# Exploring a nanobody's interface with CheZ

The target was the chemotaxis protein CheZ from Thioclava, possibly a single domain of it: MQQQARRVPLADLTARVGRELEALARMSISLQRALSASGIDSSLAPQIIRELQSIDRISQSLEDLGVFVSTLAEQISPDLACDADPIFASLRLQDLADALDPQHFTEIETRASEGDVSWL

The starting binder was a nanobody: QVQLVESGGGLVQAEGSLRLSCLVSGDVSGVDFIGWYRQAPGKQREFVARISKRGVIQYADSVRGRFTISKDNSKKTLYLQMGSLQPEDTAVYYCRLAGRYEYWGQGTQVTVSS

Predicted complex (target, then binder):
């Protein structure tokens, strides 16, 4: 039996990518803070310390890309849809694929830690 | 948990007006868009209007200039002011909130008679 291709609004997918990029920026900042609090950077070779310091640039880049992609989503026609199955099948990280898939978080999904944002 | 409750639908004559409301309750998270969709008998659900999290408003071409979307943050309510209604606007109108989670209201019937 041939399954129907799943059509998902392109603007929705694009906006979700922007949100995930912003989430990665926050994780990068949290990692940076944890390393600083641990004191581990004071005992590392200078080359490793320079690499850890680049985390700040990574965080800034992720935040800017997240805003950029979210802003693009606002310009995409709400009527444009795409075949989502090939896009999600190309991803290796299941947690990311789940976060990007609107169907995964439909009305039956509940998560206690996710309710703390302004409504618009 | 988020709930969306539409109201304001009904029967109206062509060239008439209606105002739809969507009351949003619960803790919303990760909102990207909130808006209105509609589904006429025998047709696929189609986009009508939306507001992005940054306040950017978009309309479907078929309603631009006749419909106005707005919100009242203090009342947690999304509105759709529909003017110059035509029989082709007859549909069930749904409120939709899209973001980390996707939510739909139950729909409210709008019937435009000639």
């Amino acid at each position: 039996m041939q399954q129907q291709a799943r059509r998902v609004p392109l603007a929705d997918l694009t906006a979700r990518v922007g949100r995930e990029l912003e989430a990665l920026a926050r994780m990068s900042i949290s990692l940076q803070r944890a390393l600083s609090a641990s004191g581990i950077d004071s005992s590392l070779a200078p080359q490793i310390i320079r690499e850890l310091q680049s985390i700040d640039r990574i965080s800034q880049s992720l935040e800017d890309l997240g805003v950029f992609v979210s802003t693009l989503a606002e310009q995409i026609s709400p009527d444009l849809a795409c075949d989502a199955d090939p896009i999600f099948a190309s991803l290796r990280l299941q947690d990311l694929a789940d976060a990007l898939d609107p169907q995964h978080f439909t009305e039956i999904e509940t998560r206690a830690s996710e309710g703390d944002v302004s409504w618009l | 948990q988020v709930q969306l409750v539409e109201s304001g639908g009904g029967l109206v004559q062509a060239e008439g007006s209606l105002r739809l409301s969507c009351l949003v309750s619960g803790d919303v998270s990760g909102v990207d868009f909130i808006g209105w969709y509609r589904q006429a008998p025998g047709k696929q659900r189609e986009f009508v209007a939306r507001i992005s999290k940054r306040g950017v408003i978009q309309y479907a071409d078929s309603v631009r200039g006749r419909f106005t979307i707005s919100k009242d943050n203090s009342k947690k309510t999304l509105y759709l002011q529909m003017g110059s209604l035509q029989p082709e606007d007859t549909a069930v109108y749904y409120c939709r909130l899209a973001g980390r989670y996707e939510y739909w209201g139950q729909g409210t019937q709008v019937t435009v008679s000639s």

Residues are numbered sequentially along each chain, not by an antibody scheme. All structures and binding changes here were computed, not measured.

The site spanned several CheZ patches: one helix bearing D12, R16 and R19, another bearing E74 and leading into a loop at P78, and a tail carrying F105 and W119. Each variant was compared with the parent, the best design up to that point.

## D32W, R50F and E102I

Binder D32 formed a salt bridge with target R19, R50 hydrogen-bonded to the target backbone at A73 and I76, and E102 sat near the like charge of target D12. The variant ranked far lower and had no reliable pose. Trading polar contacts for bulky rings may have been responsible.

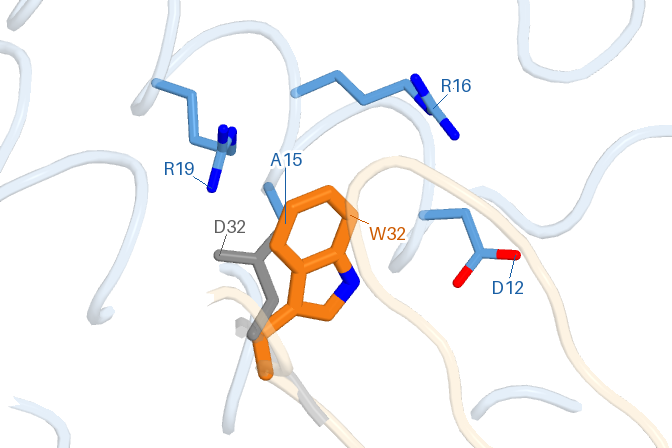
D32W near target D12, R16 and R19, with the old side chain gray, the new one orange and target residues blue. These views use one predicted model apiece and draw its polar contacts as dashes; some don't hold up in repeat predictions, and the text doesn't count them.

## F33H, Q58N and R96K

Binder F33 rested against target A11 and A73, Q58 bonded to target E74's backbone, and R96 paired with target D12. The result was a far poorer predicted binder that could not be placed confidently. Even these conservative replacements changed reach and shape, perhaps too much.

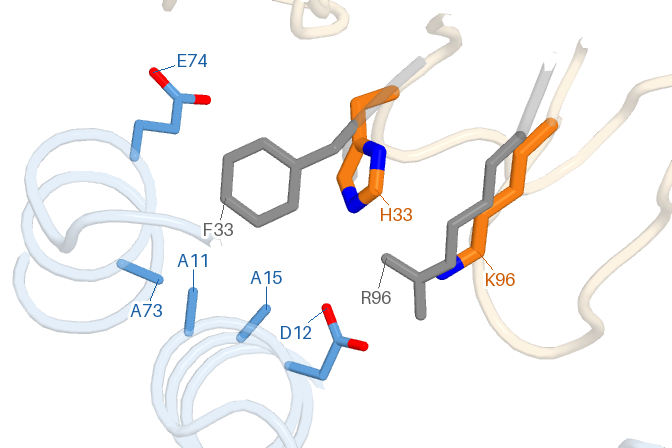
F33H and R96K beside target A11, D12 and A73.

## R54E, R100I and Y101F

Binder R54 paired with target E74, R100's backbone bonded to target R16, and Y101 touched target F105 and R111. This variant ranked far lower, its pose uncertain. Placing a glutamate opposite target E74 plausibly turned attraction into repulsion.

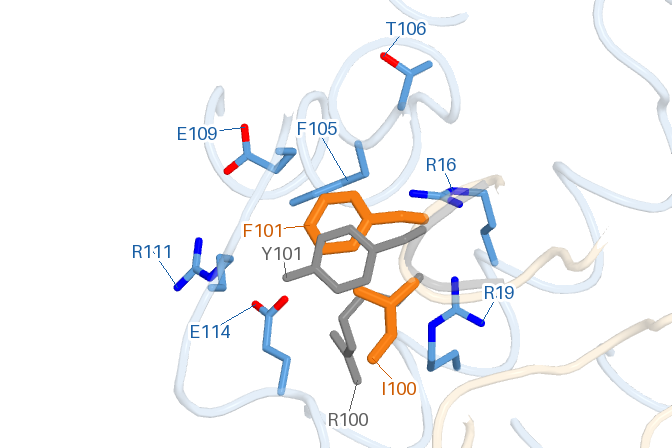
R100I and Y101F, laid onto the parent's pose, near target R16, F105 and R111.

## I34P, R96K and Y101K

Binder I34 contacted target W119, while R96 and Y101 met target D12 and F105, respectively. The ranking fell steeply, and no dependable pose emerged. Proline may have distorted the binder's backbone, though either lysine could share the blame.

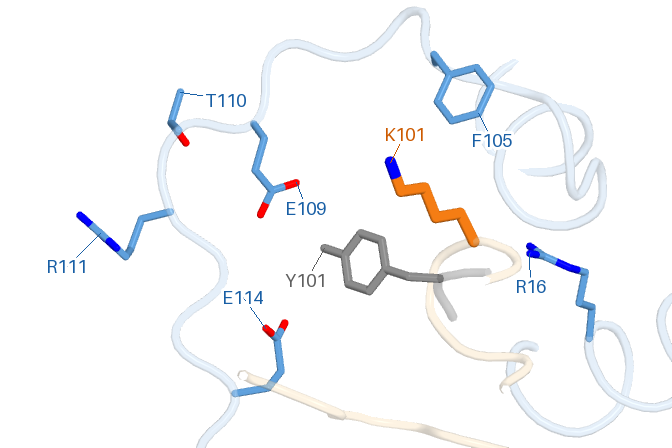
Y101K among target F105, E109 and R111.

## D27S, S52N and R54F

Binder D27 had no consistent contact, whereas S52 and R54 held target E74 through a hydrogen bond and a salt bridge. The variant was a much poorer predicted binder, without a clear placement. Disturbing two partners of that glutamate was a likely cause.

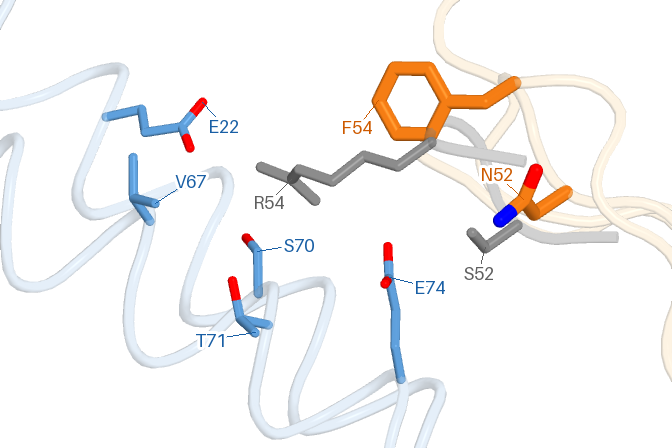
R54F and S52N around target S70, T71 and E74.

## G30R, V31I, R50Y and Q58L

Binder G30 grazed target R19, and V31 grazed target W119; binder R50 and Q58 bonded to the backbone around target E74. The combination ranked far lower, with its pose unresolved. An arginine near target R19 may have been repelled, and leucine could not supply glutamine's side-chain hydrogen bond.

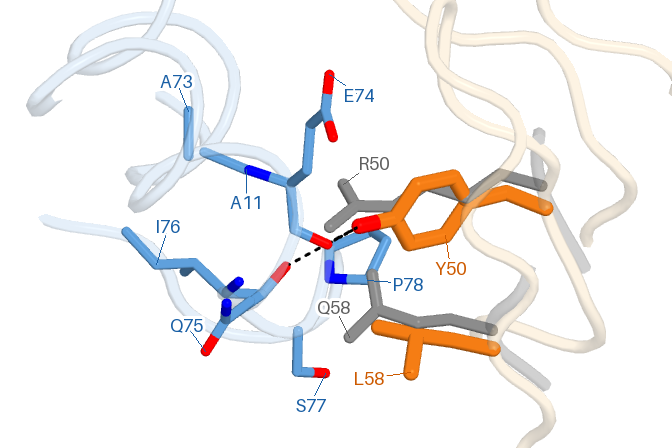
R50Y and Q58L near target E74, I76 and P78.

## S29Y, G30D, R100Q and Y101R

In the binder's CDR1 loop, S29 and G30 only brushed the target. In CDR3, R100's backbone bonded to target R16, and Y101 lay against target F105 and R111. This variant ranked higher and became the parent.

The pose shifted. Binder Y29 now met target E109 and S113, bonding to the former's backbone, and D30 formed a salt bridge and a backbone hydrogen bond with target R19, which lost its bond to binder G99. Binder Q100 kept the bond to target R16, and R101 touched target H104 and F105. Fuller engagement of CDR1 probably helped, although no replacement was tested alone.

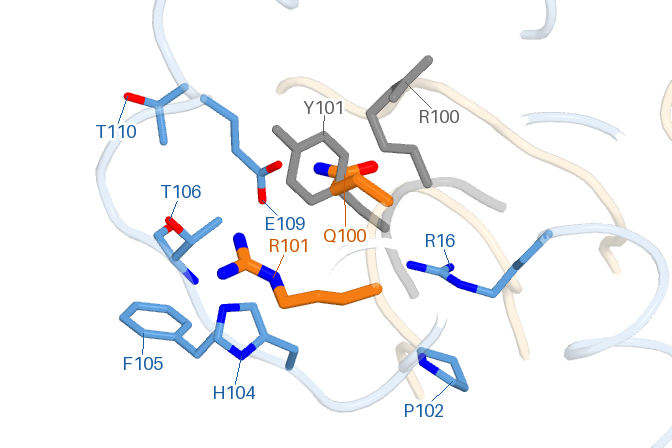
Y101R and R100Q beside target R16, H104 and F105.

## Y29N, D30Y and I34L

Binder Y29 lay against target E109 and S113, D30 paired with target R19, and I34 touched target W119. The ranking was essentially unchanged, so the parent stayed.

Binder N29 barely reached target A112, Y30 leaned on target R19 without a salt bridge, and L34 still met target W119. Elsewhere, binder V24 gained contact with that tryptophan and R50 bonded to target E74's backbone, possibly offsetting the losses.

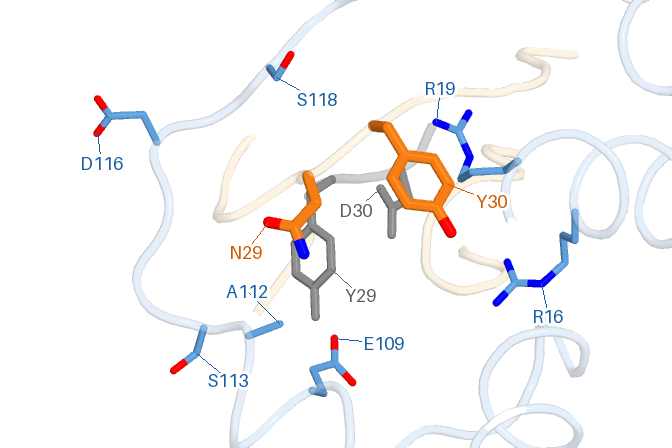
Y29N and D30Y near target R19, E109, A112 and S113.

## V31I, R50I and G99A

Binder V31 touched target W119, R50 bonded to the target backbone beside P78, and G99's backbone bonded to target R16. The variant was a better predicted binder, and all three replacements were carried forward.

Binder I31 and A99 preserved the old contacts. Binder I50 gave up arginine's hydrogen bonds but stayed against target P78, while F47 reached target D79 and Q58 gained a bond to target I76's backbone. Binder Y29 lost its bond to target E109. A compact hydrophobic side chain may have suited the proline ring, but the gain belonged to the whole set.

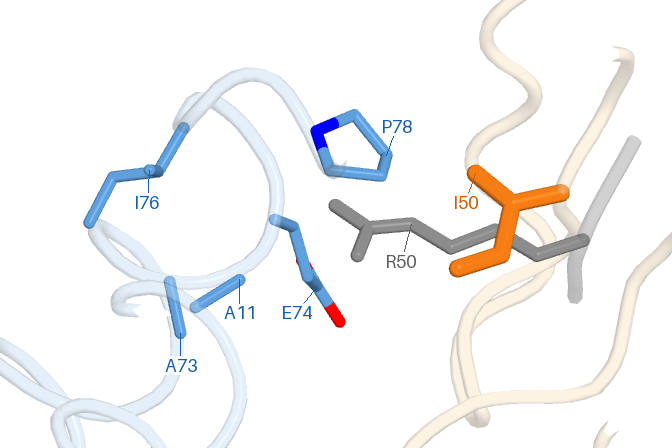
R50I beside target A73, I76 and P78.

## F33W, R54K, A98V and Q100E

Binder F33 and R54 both contacted target E74, A98 skimmed target D12, and Q100's backbone bonded to target R16. The variant ranked far lower and lacked a trustworthy pose. Tryptophan may have crowded the helices, or lysine may have missed arginine's geometry.

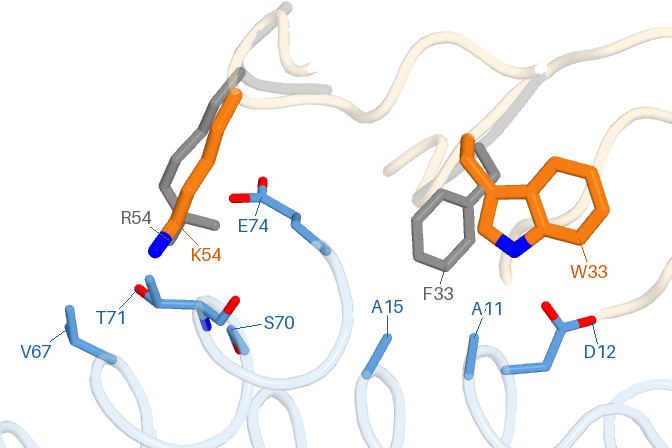
F33W and R54K, laid onto the parent's pose, near target A11 and E74.

## V28F, F33W and S52F

Binder V28 grazed target V117, F33 fitted against target A11, A73 and E74, and S52 hydrogen-bonded to that glutamate. A far poorer predicted binder resulted, with no settled placement. The larger rings probably needed more room than the interface offered.

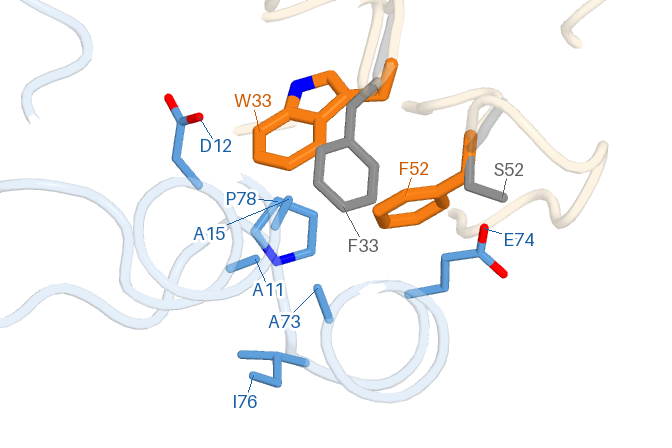
F33W and S52F near target A11, A73 and E74.

## I31V, R54L and R96N

Binder I31 touched target W119, while R54 and R96 formed salt bridges with target E74 and D12. The ranking dropped sharply, and the pose became unreliable. Removing both positive charges seemed the likeliest explanation.

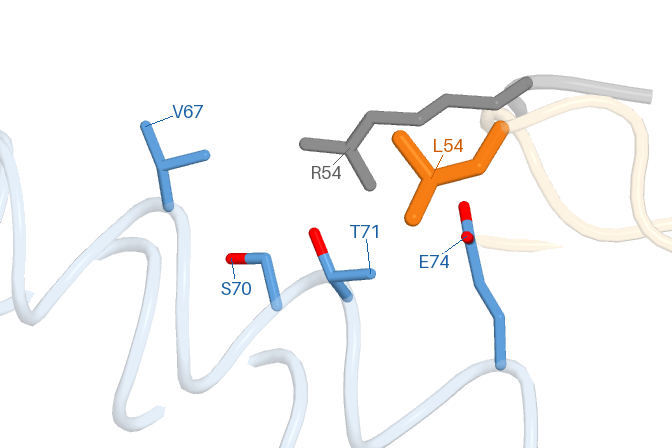
R54L, laid onto the parent's pose, beside target T71 and E74.

## D32Y, F33L and A99G

Binder D32 paired with target R19, F33 sat between the target's helices, and A99's backbone bonded to target R16. This variant ranked lower.

Binder Y32 made hydrogen bonds to target D12 and R16, and G99 added one to target R19. However, that arginine lost its salt bridges to both binder positions 30 and 32, and binder L33 found no lasting contact. The losses apparently outweighed the new bonds.

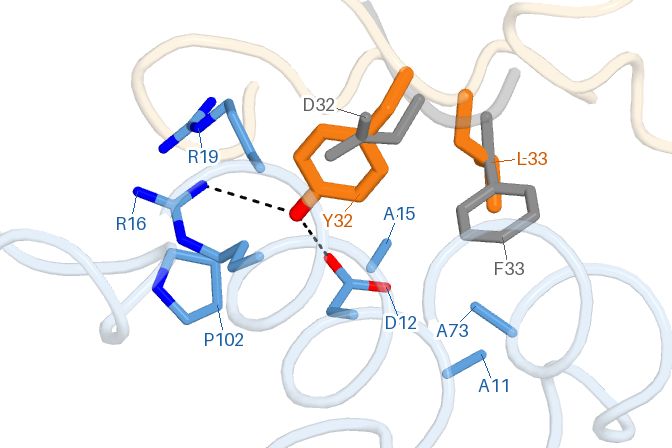
D32Y and F33L near target D12, R16, R19 and A73.

## D30W, R96Q and R101L

Binder D30 and R96 paired with target R19 and D12, and R101 touched target F105. The variant came out a far poorer predicted binder.

Binder W30 rested on target R19 and D116, and L101 on target Q103 through F105, but binder Q96 made no consistent contact. Because an earlier variant had tolerated losing binder D30's salt bridge, the missing bridge from R96 was the stronger suspect.

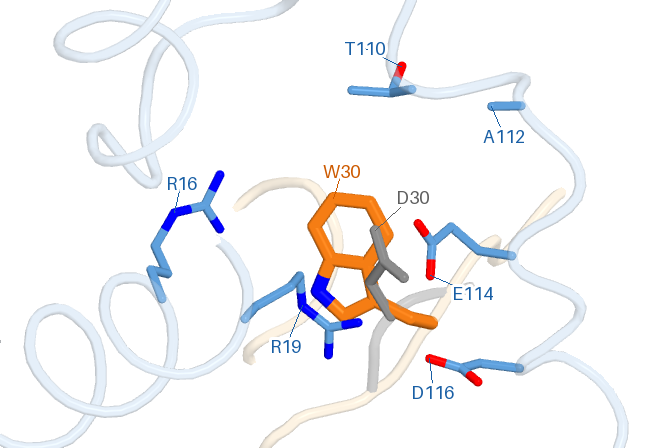
D30W near target R19 and D116.

## Y29G, D30G, I31V and I50R

Binder Y29 contacted target A112 and S113, while binder D30, I31 and I50 met target R19, W119 and P78, respectively. Together, the replacements ranked far lower.

Binder R50 recovered its bonds to the target backbone, but F47 lost target D79 and Q58 lost its bond to target E74. Binder V31 still touched the tryptophan. The glycines surrendered packing and a salt bridge, and may also have loosened CDR1.

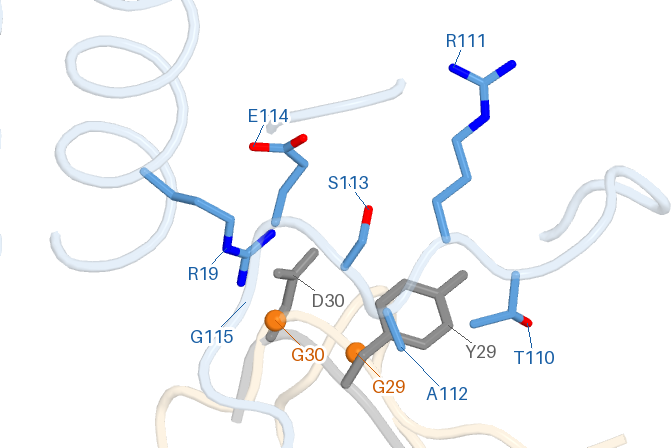
D30G and Y29G near target R19, A112 and S113.

## D30G, I31V, D32Y and Q58S

Binder D30 and D32 both paired with target R19, I31 touched target W119, and Q58 bonded to the target backbone at E74 and I76. The outcome was a poorer predicted binder.

Binder Y32 again bonded to target D12 and R16, V31 moved to target L120, and S58 scarcely reached target E74. Tyrosine's contacts presumably could not repay the lost salt bridges and glutamine's hydrogen bonds.

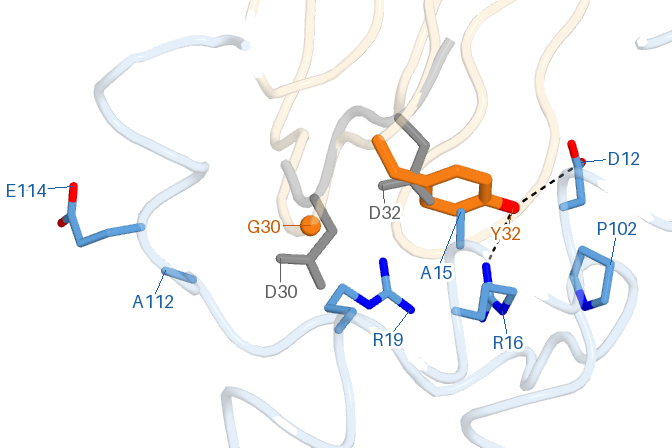
D32Y and D30G beside target D12, R16 and R19.

## R54K, Q58F and Q100R

Binder R54 paired with target E74, Q58 bonded to the nearby target backbone, and Q100's backbone bonded to target R16. The variant ranked far lower, with no convincing pose. Phenylalanine could not replace glutamine's hydrogen bonds, and lysine may have weakened the same patch.

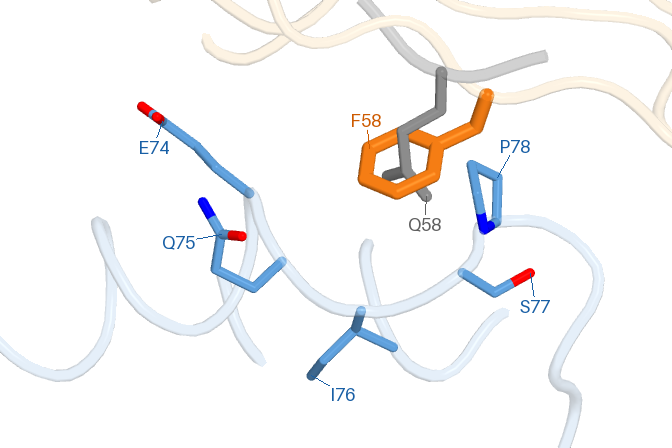
Q58F near target E74, I76 and P78.

## What CheZ wants from a binder

The best design combined S29Y, G30D, V31I, R50I, G99A, R100Q and Y101R: QVQLVESGGGLVQAEGSLRLSCLVSGDVYDIDFIGWYRQAPGKQREFVAIISKRGVIQYADSVRGRFTISKDNSKKTLYLQMGSLQPEDTAVYYCRLAAQREYWGQGTQVTVSS

It ranked far higher than the start, and its interface was predicted with moderate confidence.

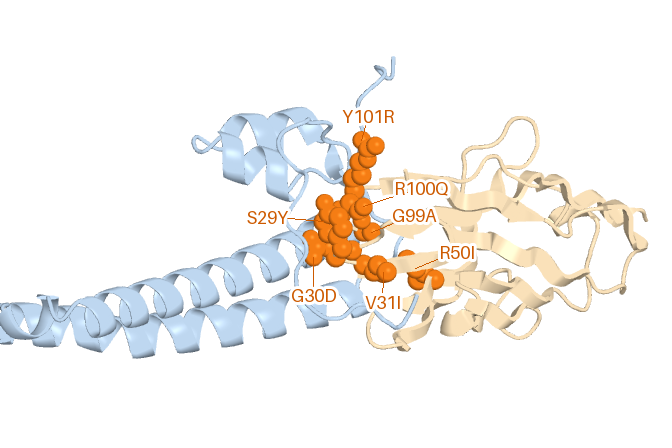
The final complex, with CheZ pale blue, the binder pale orange and side chains that differ from the start as orange spheres.

Replacements always came in groups, so preferences at single positions remain inferences. The predictions favored complementary charges along the helices: binder R54 opposite target E74, R96 opposite target D12, and D30 and D32 around target R19. Every variant that replaced either binder arginine, even with lysine, ranked far lower. Binder position 30 was more forgiving, accepting tyrosine in one combination.

They also favored well-fitted hydrophobic side chains: binder F33 against target A11 and A73, I50 against target P78, and I31 and I34 against target W119, with binder Y29 along the tail. Binder S52 and Q58 supplied hydrogen bonds around target E74.

The predictions argued against combinations that put glycines at binder 29 and 30, added aromatic rings at 32, 50, 52 or 58, or resized F33. The favored designs kept the original salt bridges and built closer contact around them.